Interviewer: Let's start with the two sequences. The target is a fumarylacetoacetate hydrolase family protein from Rhodobacterales, possibly one domain of it.
Target sequence: MTSAPAQERFGASEPVRGVLYRDMMLESGATVEVPWGTVPMVEADLVLEIGDSAVNWATSPQEVMENIRSVRPFIELPDLALASGEPMTAETITAMGVGARRGVLGAEIPVEDVAALTTALAEMQVTLRDGAGETVVSAPGTAVLGHPAETVLWLHEAGVTFKAGDLVSVGSFGPLVPPSKLSGGARVVYEGLPGDPEVSVLFAPTS
The binder is a 78-residue minibinder.
Starting binder sequence: SEPVLWKLSGVVLHDEETGRWFLVMQLIRIQGNEVEVEVVKVVEAESSEGFTPAEILAKMRAFVPYARRERERQAREQ

Co-folded model of the target and the binder:
């Protein structure tokens, strides 16, 4: 799958570390200043909370969910910036992952009926609307790797050993959207999860 | 202690020197105000035009099925 020359150029080196200057996690309804970075983006997402380290032995979405304590609606607000004039290299691509990243957490949904919630996560429809109520992105739960819990299996394969209390951002339900295309804010609704929950963020101009 | 947030990331890169395209798969670890990023897999595009969204998804998903089979094989050998 990976050619040796590509791995040598862009492959496994020492992790790049950084320090965020702000608290990453906000609660639903928070206001953020726009732009929060050079290439700011909005991502409709979901957070899974690991409830049991037995998840490290899981081999399916169902087995993952048996070891998840809760699920939370989540909006991620990454900055995909390269500094102006920076070359597109392995170092600069890795550094984009270190850039300011903030998230907006929705209400916690405890996992009670594992089979029902596992099915709901695949069958839900995740819809991102702007502050004026216009639909901008809509995607099924299967848009993330075929099932959102697959991200846990992916991360374990990449070398993560989970413990109870760890959080997993599963990834984007649909394309990322620049905040310039979202009038006044973003609201994400998860139709098919218990209570059709939602999470929102408001945008304010930088002062 | 603050909880750790884990995330996967796939970034498409065009190497201007060679004209080649790569999908760079990263694992991201965030705890408090600290972040770490590690490149865990690189896949080269078969087309000089890069990747379609469907190809990106397929490549990301293929990583998991291979690894799952390998873990199962190793577990049986214990």
């Amino acid at each position: 799958m990976t050619s040796a020359p590509a791995q040598e150029r862009f492959g496994a080196s020492e992790p790049v570390r950084g320090v965020l200057y702000r608290d990453m996690m906000l609660e639903s309804g928070a206001t953020v200043e726009v732009p929060w970075g050079t290439v700011p983006m909005v991502e409709a997402d979901l957070v899974l909370e690991i409830g049991d380290s037995a998840v490290n032995w899981a081999t399916s979405p169902q087995e993952v969910m048996e070891n998840i304590r809760s699920v939370r609606p989540f909006i991620e607000l990454p900055d995909l910036a390269l500094a102006s004039g920076e070359p597109m290299t392995a170092e600069t691509i890795t550094a984009m992952g270190v850039g300011a990243r903030r998230g907006v957490l929705g209400a916690e949904i405890p996992v009670e009926d594992v089979a029902a919630l596992t099915t709901a996560l695949a069958e839900m429809q995740v819809t991102l609307r702007d502050g004026a109520g216009e639909t901008v992105v809509s995607a099924p739960g299967t848009a993330v790797l075929g099932h959102p819990a697959e991200t846990v299996l992916w991360l374990h394969e990449a070398g993560v050993t989970f413990k109870a209390g760890d959080l997993v951002s599963v990834g984007s339900f649909g394309p990322l959207v620049p905040p310039s295309k979202l009038s006044g804010g973003a609201r994400v609704v998860y139709e098919g999860l218990p209570g059709d929950p939602e999470v929102s963020v408001l945008f304010a101009p930088t002062s | 202690s603050e909880p750790v947030l884990w995330k996967l990331s796939g970034v498409v890169l065009h190497d201007e020197e060679t004209g080649r395209w790569f999908l760079v798969m990263q694992l991201i670890r965030i705890q408090g105000n600290e972040v770490e990023v590690e490149v865990v897999k690189v896949v080269e595009a078969e087309s000089s035009e890069g990747f379609t969204p469907a190809e990106i998804l397929a490549k990301m998903r293929a990583f998991v099925p291979y690894a799952r089979r390998e873990r199962e094989r190793q577990a049986r050998e214990q």
Where does it sit?

Designer: On a largely hydrophobic surface. Binder strand 1 runs beside target L167 and S169, pairing backbone to backbone, while binder K7 forms salt bridges with target E43 and E76. Strands 2 and 3 face target L20, I93 and V98, and the binder's helix lies near target W154. The effects on binding are estimates from modeled structures; no experiment has tested them.

Interviewer: The first mutation is E34L, on strand 3. What does E34 do?

Designer: It only grazes target G18. The mutant is predicted to be neutral, so the parent sequence stays. L34 brushes target R17 and G18 just as lightly, which probably explains why swapping a charge for a hydrophobic side chain matters so little here.

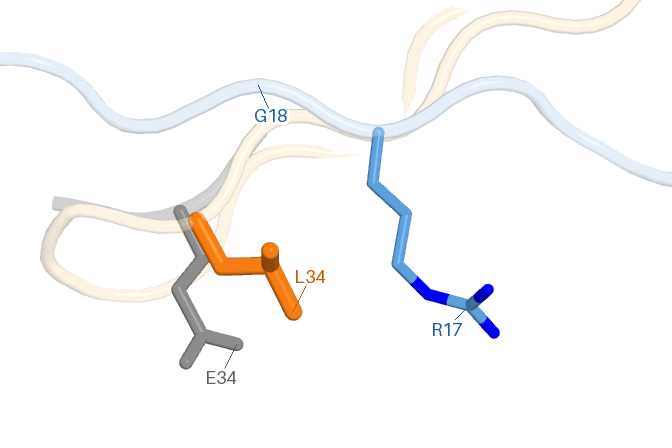
E34L on the binder, with the old side chain gray, the new one orange and target R17 and G18 blue. Here and below, any dashes link polar atoms that lie close in one sampled model; the description keeps to bonds found in a majority of the models.

Interviewer: Next is a triple mutant, L13V/L57I/R68M. What do those residues touch?

Designer: L13, on strand 1, rests against target M88 and I93. On the helix, L57 meets target L145, and R68 has no lasting contact. The mutant underperforms in silico, and the parent sequence is kept. V13 holds its contacts, but I57 loses L145 and M68 merely grazes target W154. The weaker helix contact may contribute, though the three mutations can't be separated.

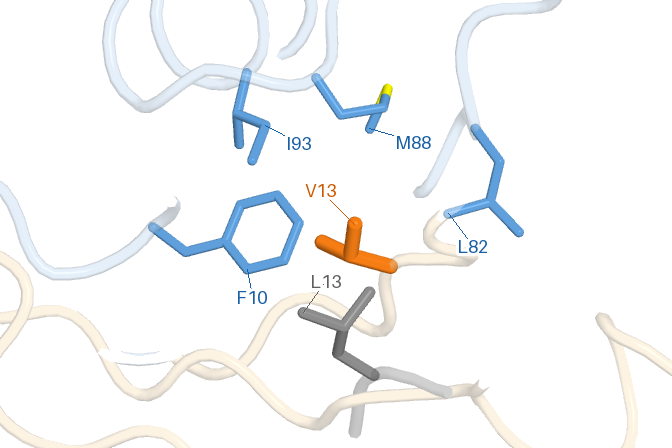
L13V on the binder, shown with target F10, L82, M88 and I93.

Interviewer: Now E36M/K59E. What are the original roles?

Designer: E36, on strand 3, lies along target R17 and forms a salt bridge with it. K59, on the helix, just brushes target M1. This mutant is a better predicted binder and becomes the parent sequence. M36 gives up the salt bridge but sits against target P15 and R17; E59 still only brushes M1. A flexible hydrophobic side chain may suit that spot, but the pair doesn't prove which mutation helps.

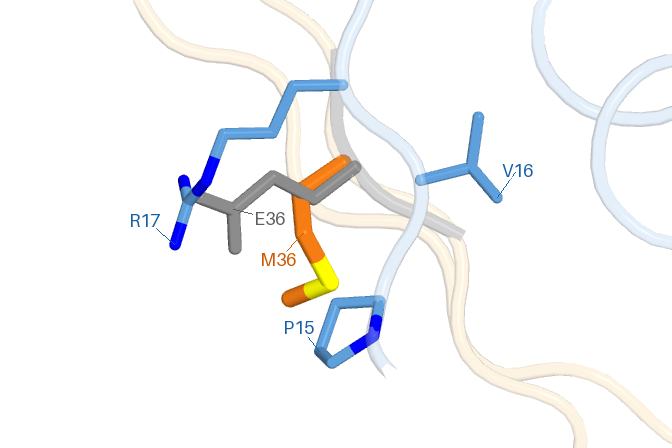
E36M on the binder, shown with target P15, V16 and R17.

Interviewer: On that new parent, Q26R/E59L. What is at stake?

Designer: The side chain of Q26, on strand 2, hydrogen-bonds to the backbone of target I93, while E59 grazes M1. Together the mutations are predicted to destabilize the complex, so they are dropped. R26 actually reaches more backbone, at target I93, T94 and M96, but it also comes near target R101. Repulsion between like charges may offset the added hydrogen bonds. L59 touches nothing steadily, and its share is unknown.

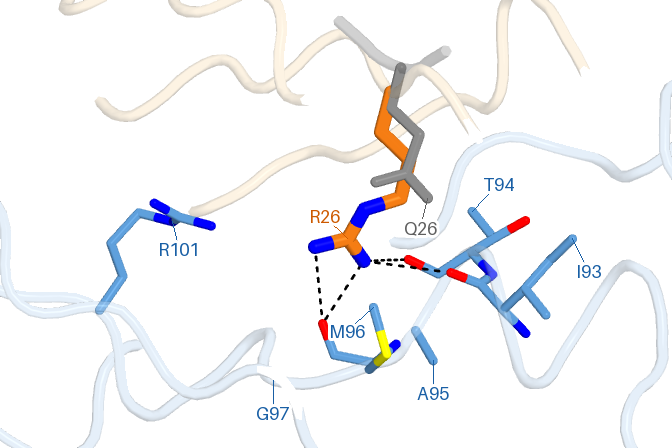
Q26R on the binder, shown with target I93, T94, A95, M96, G97 and R101.

Interviewer: What about V35M/V64L/Y66H?

Designer: V35, on strand 3, pairs with target G18 through the backbone and rests on target L20 and V98. V64, on the helix, covers target W154 and E157; Y66 has no steady partner. The triple mutant is a poorer predicted binder, and the parent sequence stands. M35 keeps G18 and L20 but loses V98, while L64 keeps both its contacts. The whole pose shifts, too, so the larger residue at 35 is only one possible cause.

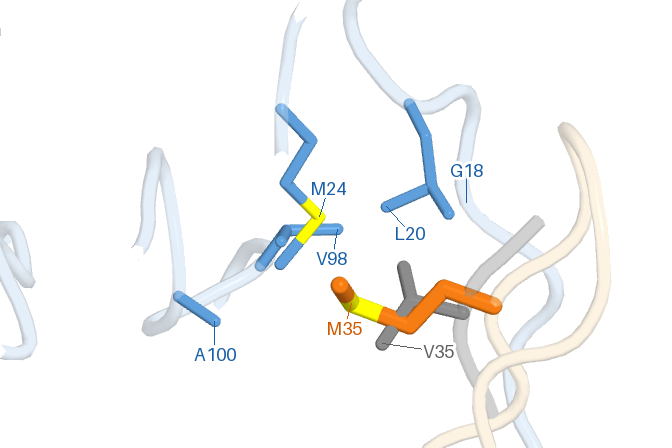
V35M on the binder, shown with target G18, L20, M24, V98 and A100.

Interviewer: Then V35L alone, with the same starting contacts at V35?

Designer: Yes, the same G18 pairing and the same contacts with L20 and V98. By itself, V35L is predicted to be damaging, and it isn't carried forward. L35 keeps the backbone pairing and touches G18 and L20, but again not V98. The pose moves, and Q26 loses its hydrogen bond to I93. The likely reason is size: leucine is bulkier than valine in a place that seems to fit valine.

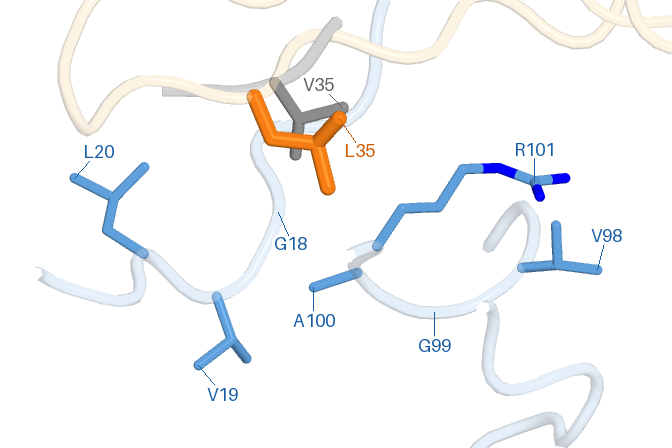
V35L on the binder, shown with target G18, V19, L20, V98, G99, A100 and R101.

Interviewer: Turning to the helix, F63V. What does F63 hold?

Designer: Its ring lies against target W154, E157 and A158. The mutant underperforms in silico, leaving the parent sequence in place. V63 makes no lasting contact with the target, and the pose shifts. Valine is probably too small to replace the ring's hydrophobic contact.

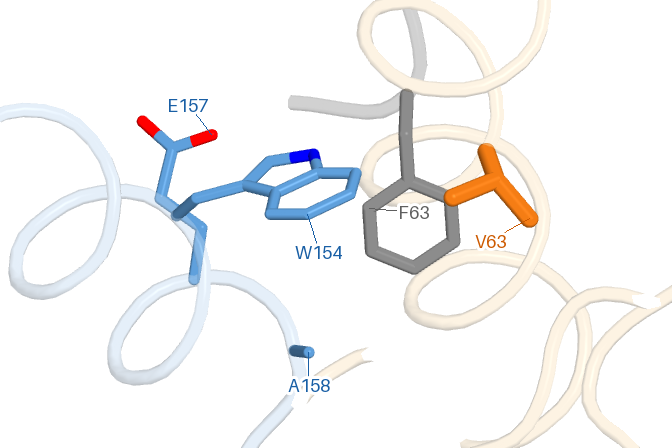
F63V on the binder, shown with target W154, E157 and A158.

Interviewer: And the larger aromatic, in V43I/F63W?

Designer: V43, on strand 3, only skims target M1; F63 has the three contacts just described. This mutant, too, is predicted to destabilize the complex, so the parent sequence is unchanged. W63 stays on W154 and A158 but leaves E157, and I43 touches nothing steadily. Elsewhere, the salt bridge between binder D15 and target R9 disappears. Tryptophan's extra bulk may fit less well, though V43I could share the blame.

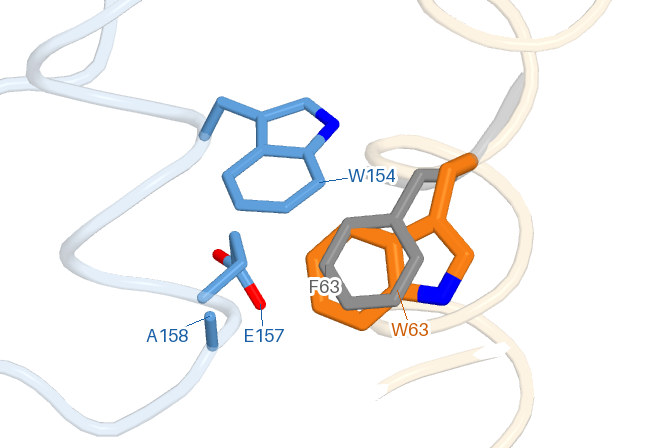
F63W on the binder, shown with target W154, E157 and A158.

Interviewer: Back to strand 3 for M36Y. M36 is lying on P15 and R17 at this point?

Designer: It is, and M36Y is a poorer predicted binder, so M36 remains. Y36 meets the same two target residues, and some hydrophobic contacts even appear elsewhere, though binder M60 loses W154. The contact list doesn't settle the matter; a rigid ring may simply suit this spot less than methionine's flexible chain.

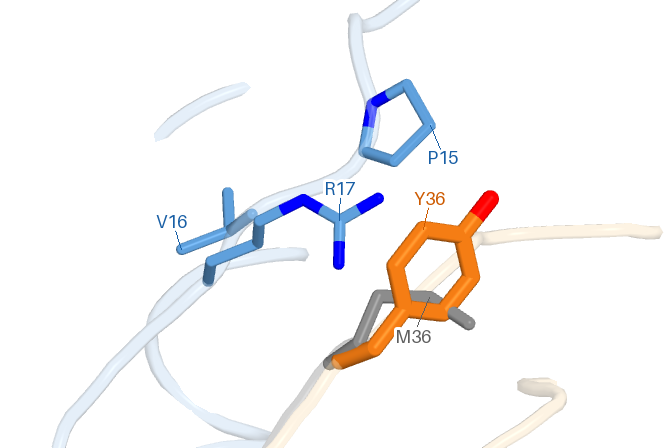
M36Y on the binder, shown with target P15, V16 and R17.

Interviewer: Next, E17R/V24F/Q74K. Do all three touch the target?

Designer: Only V24, on strand 2, which rests on target I93. E17, in a loop, and Q74, on the helix, have no steady contact. The mutant outperforms the parent sequence in silico and replaces it. F24 keeps I93 and adds target F10, so a larger hydrophobic surface is a plausible contributor. R17 and K74 remain without contacts, but their effects can't be excluded.

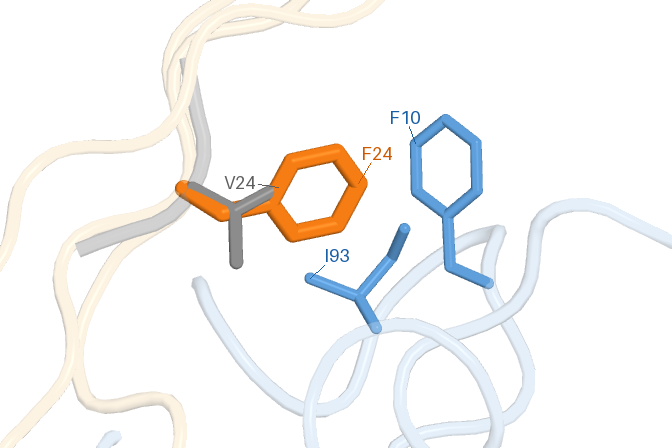
V24F on the binder, shown with target F10 and I93.

Interviewer: With F24 in the parent, L27Q. What does L27 do?

Designer: From strand 2, it presses on target V160. The mutation is predicted to be tolerated, with no real change, and the parent sequence keeps L27. Q27 lightly touches target L155, A158, G159 and V160, while K7 loses a hydrogen bond to S169. Several light contacts may make up for the leucine's firmer one.

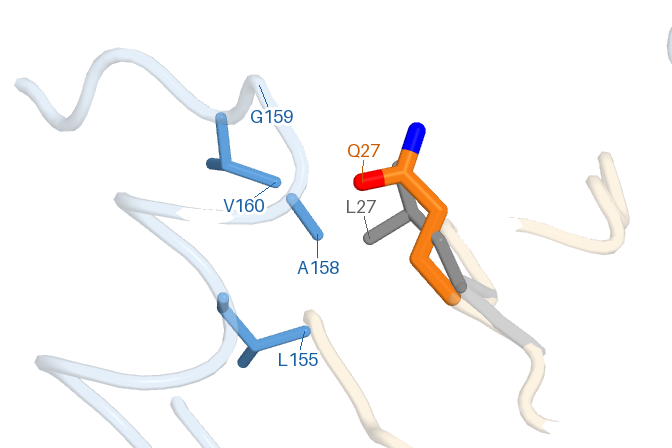
L27Q on the binder, shown with target L155, A158, G159 and V160.

Interviewer: Now F24V/V35L/M36E, which puts two starting residues back. What is there beforehand?

Designer: F24 covers target F10 and I93, V35 pairs with G18 and rests on G18, L20 and V98, and M36 lies on P15 and R17. The combination is predicted to be damaging, and none of it is kept. V24 loses F10; L35 keeps all its contacts; E36 regains the salt bridge with R17 but leaves P15. Less hydrophobic contact may outweigh the regained charge pair, but the three effects are mixed.

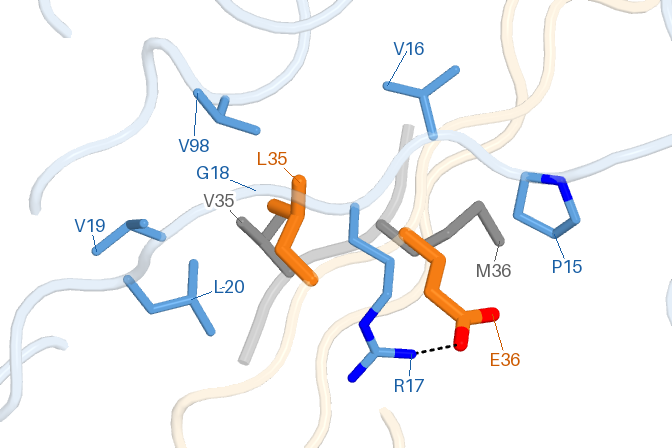
V35L and M36E on the binder, shown with target P15, V16, R17, G18, V19, L20 and V98.

Interviewer: Two tryptophans next, Q26W/I30W. What do they replace?

Designer: Q26 has its side-chain hydrogen bond to the I93 backbone, and I30, also on strand 2, rests on target L20. The double mutant underperforms in silico, so the parent sequence holds. Yet W26 covers target I93, M96 and G97, and W30 reaches M24, M25, E76 and R101. More contact doesn't mean a better prediction here; two bulky rings may disturb the fit, since L5 and L8 on strand 1 each lose a contact.

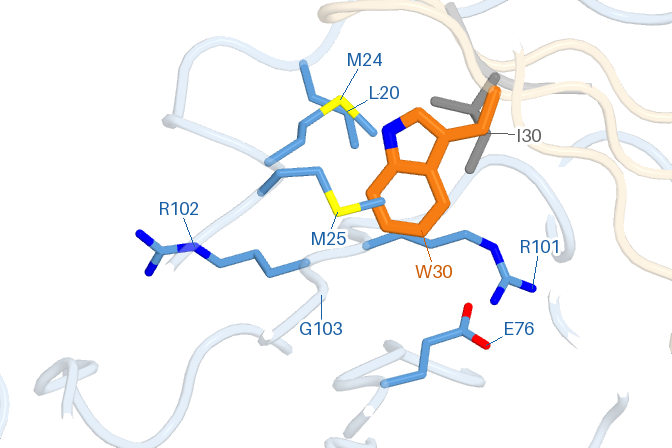
I30W on the binder, shown with target L20, M24, M25, E76, R101, R102 and G103.

Interviewer: M25Y, then. What does M25 contribute?

Designer: It sits on target W154 from strand 2. The mutation is predicted to destabilize the complex by a wide margin, and M25 stays. Y25 still touches W154, but V40 loses that tryptophan, and K7 loses its hydrogen bond to S169 and comes near R101, a like charge. The larger, stiffer tyrosine may be forcing its neighbors out of place.

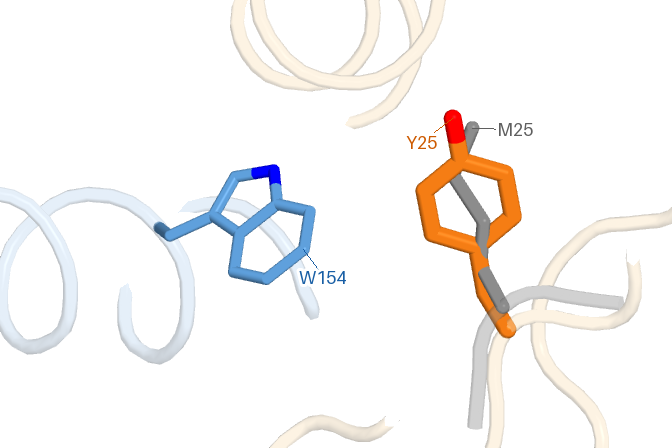
M25Y on the binder, shown with target W154.

Interviewer: E59K restores the starting lysine. Does E59 touch anything now?

Designer: Nothing steadily. Even so, the mutant is predicted to stabilize the complex and becomes the parent sequence. K59 has no steady contact either, but the pose shifts: V4's backbone bonds to target D166, W6 reaches L155 and V11 reaches L80, while L5 loses V168 and S169. Direct contacts at position 59 don't explain the gain.

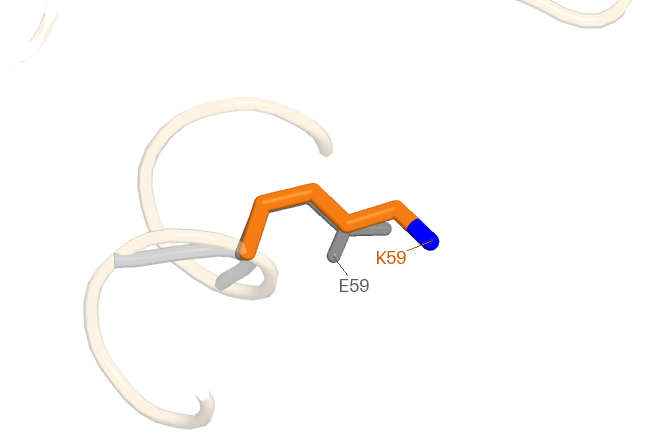
E59K on the binder, with the old binder laid onto the new pose and no target residue close enough to draw.

Interviewer: In this shifted pose, M36E. Is M36 still on R17?

Designer: No, it has no steady target contact now. Still, M36E is a far poorer predicted binder, and the parent sequence keeps M36. E36 gains P15 and R17, including the salt bridge, but the pose shifts again and the new contacts of V4, W6 and V11 vanish. One charge pair probably doesn't compensate for that rearrangement.

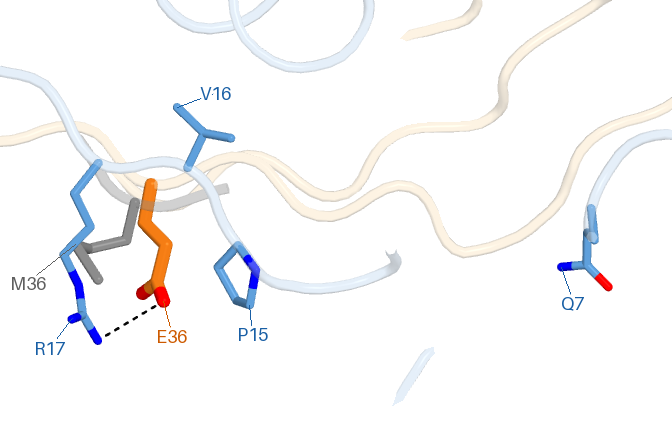
M36E on the binder, shown with target Q7, P15, V16 and R17.

Interviewer: And S1K/L27A?

Designer: S1, at the start of the chain, grazes target K163, and L27 rests on V160. The double mutant is predicted to be strongly damaging, so the parent sequence is retained. K1 has no steady contact, A27 barely meets L155, and V4 and W6 lose their contacts with D166 and L155. Alanine probably offers too little hydrophobic surface, though S1K may also contribute.

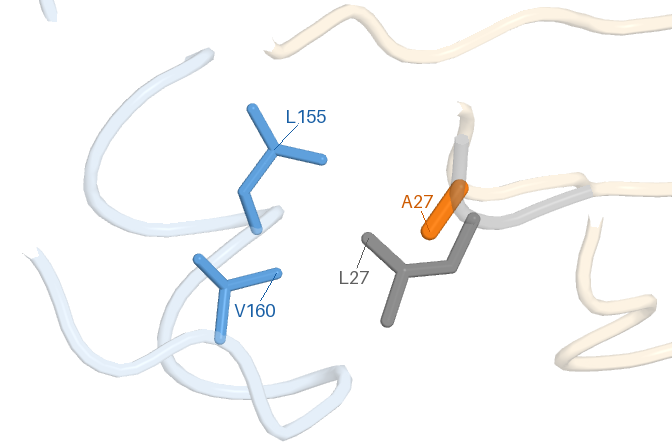
L27A on the binder, shown with target L155 and V160.

Interviewer: So which sequence is the overall best?

Designer: The E59K parent. It differs from the start by E17R, V24F, E36M and Q74K, and is predicted to be a far better binder.
Final binder sequence: SEPVLWKLSGVVLHDERTGRWFLFMQLIRIQGNEVMVEVVKVVEAESSEGFTPAEILAKMRAFVPYARRERERKAREQ

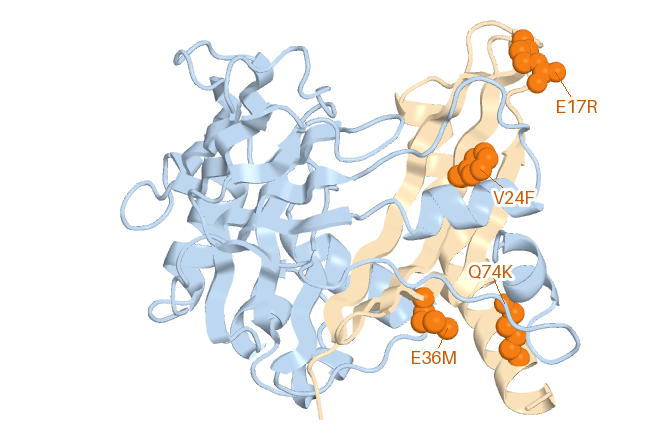
The whole final complex, with the target pale blue, the binder pale orange and the side chains that differ from the start as orange spheres.

Interviewer: What does this target want from a binder?

Designer: The predictions favor a strand along target L167 and S169, with W6 over V160 and F162 and K7 facing acidic E43 and E76. Around W154, they favor M25 over tyrosine. F63 does better than valine, and apparently than tryptophan, before the pose shifts; in the final model, V64 and R68 are among the residues holding that helix.

Near L20, position 35 favors compact valine over leucine, and probably over methionine. Position 36 favors methionine over tyrosine or glutamate, even though glutamate can pair with R17. Position 24 probably favors a large hydrophobic residue, but its evidence comes only from combinations. Position 27 accepts leucine or glutamine, while alanine looks risky.

At position 26, glutamine's modest hydrogen bond is the safer choice: arginine near R101 and bulky tryptophan both appear in poorer combinations. Above all, avoid judging a mutation by added contacts alone. A new salt bridge or a larger ring can come with a worse prediction, and a residue that touches nothing, like K59, can accompany a better one.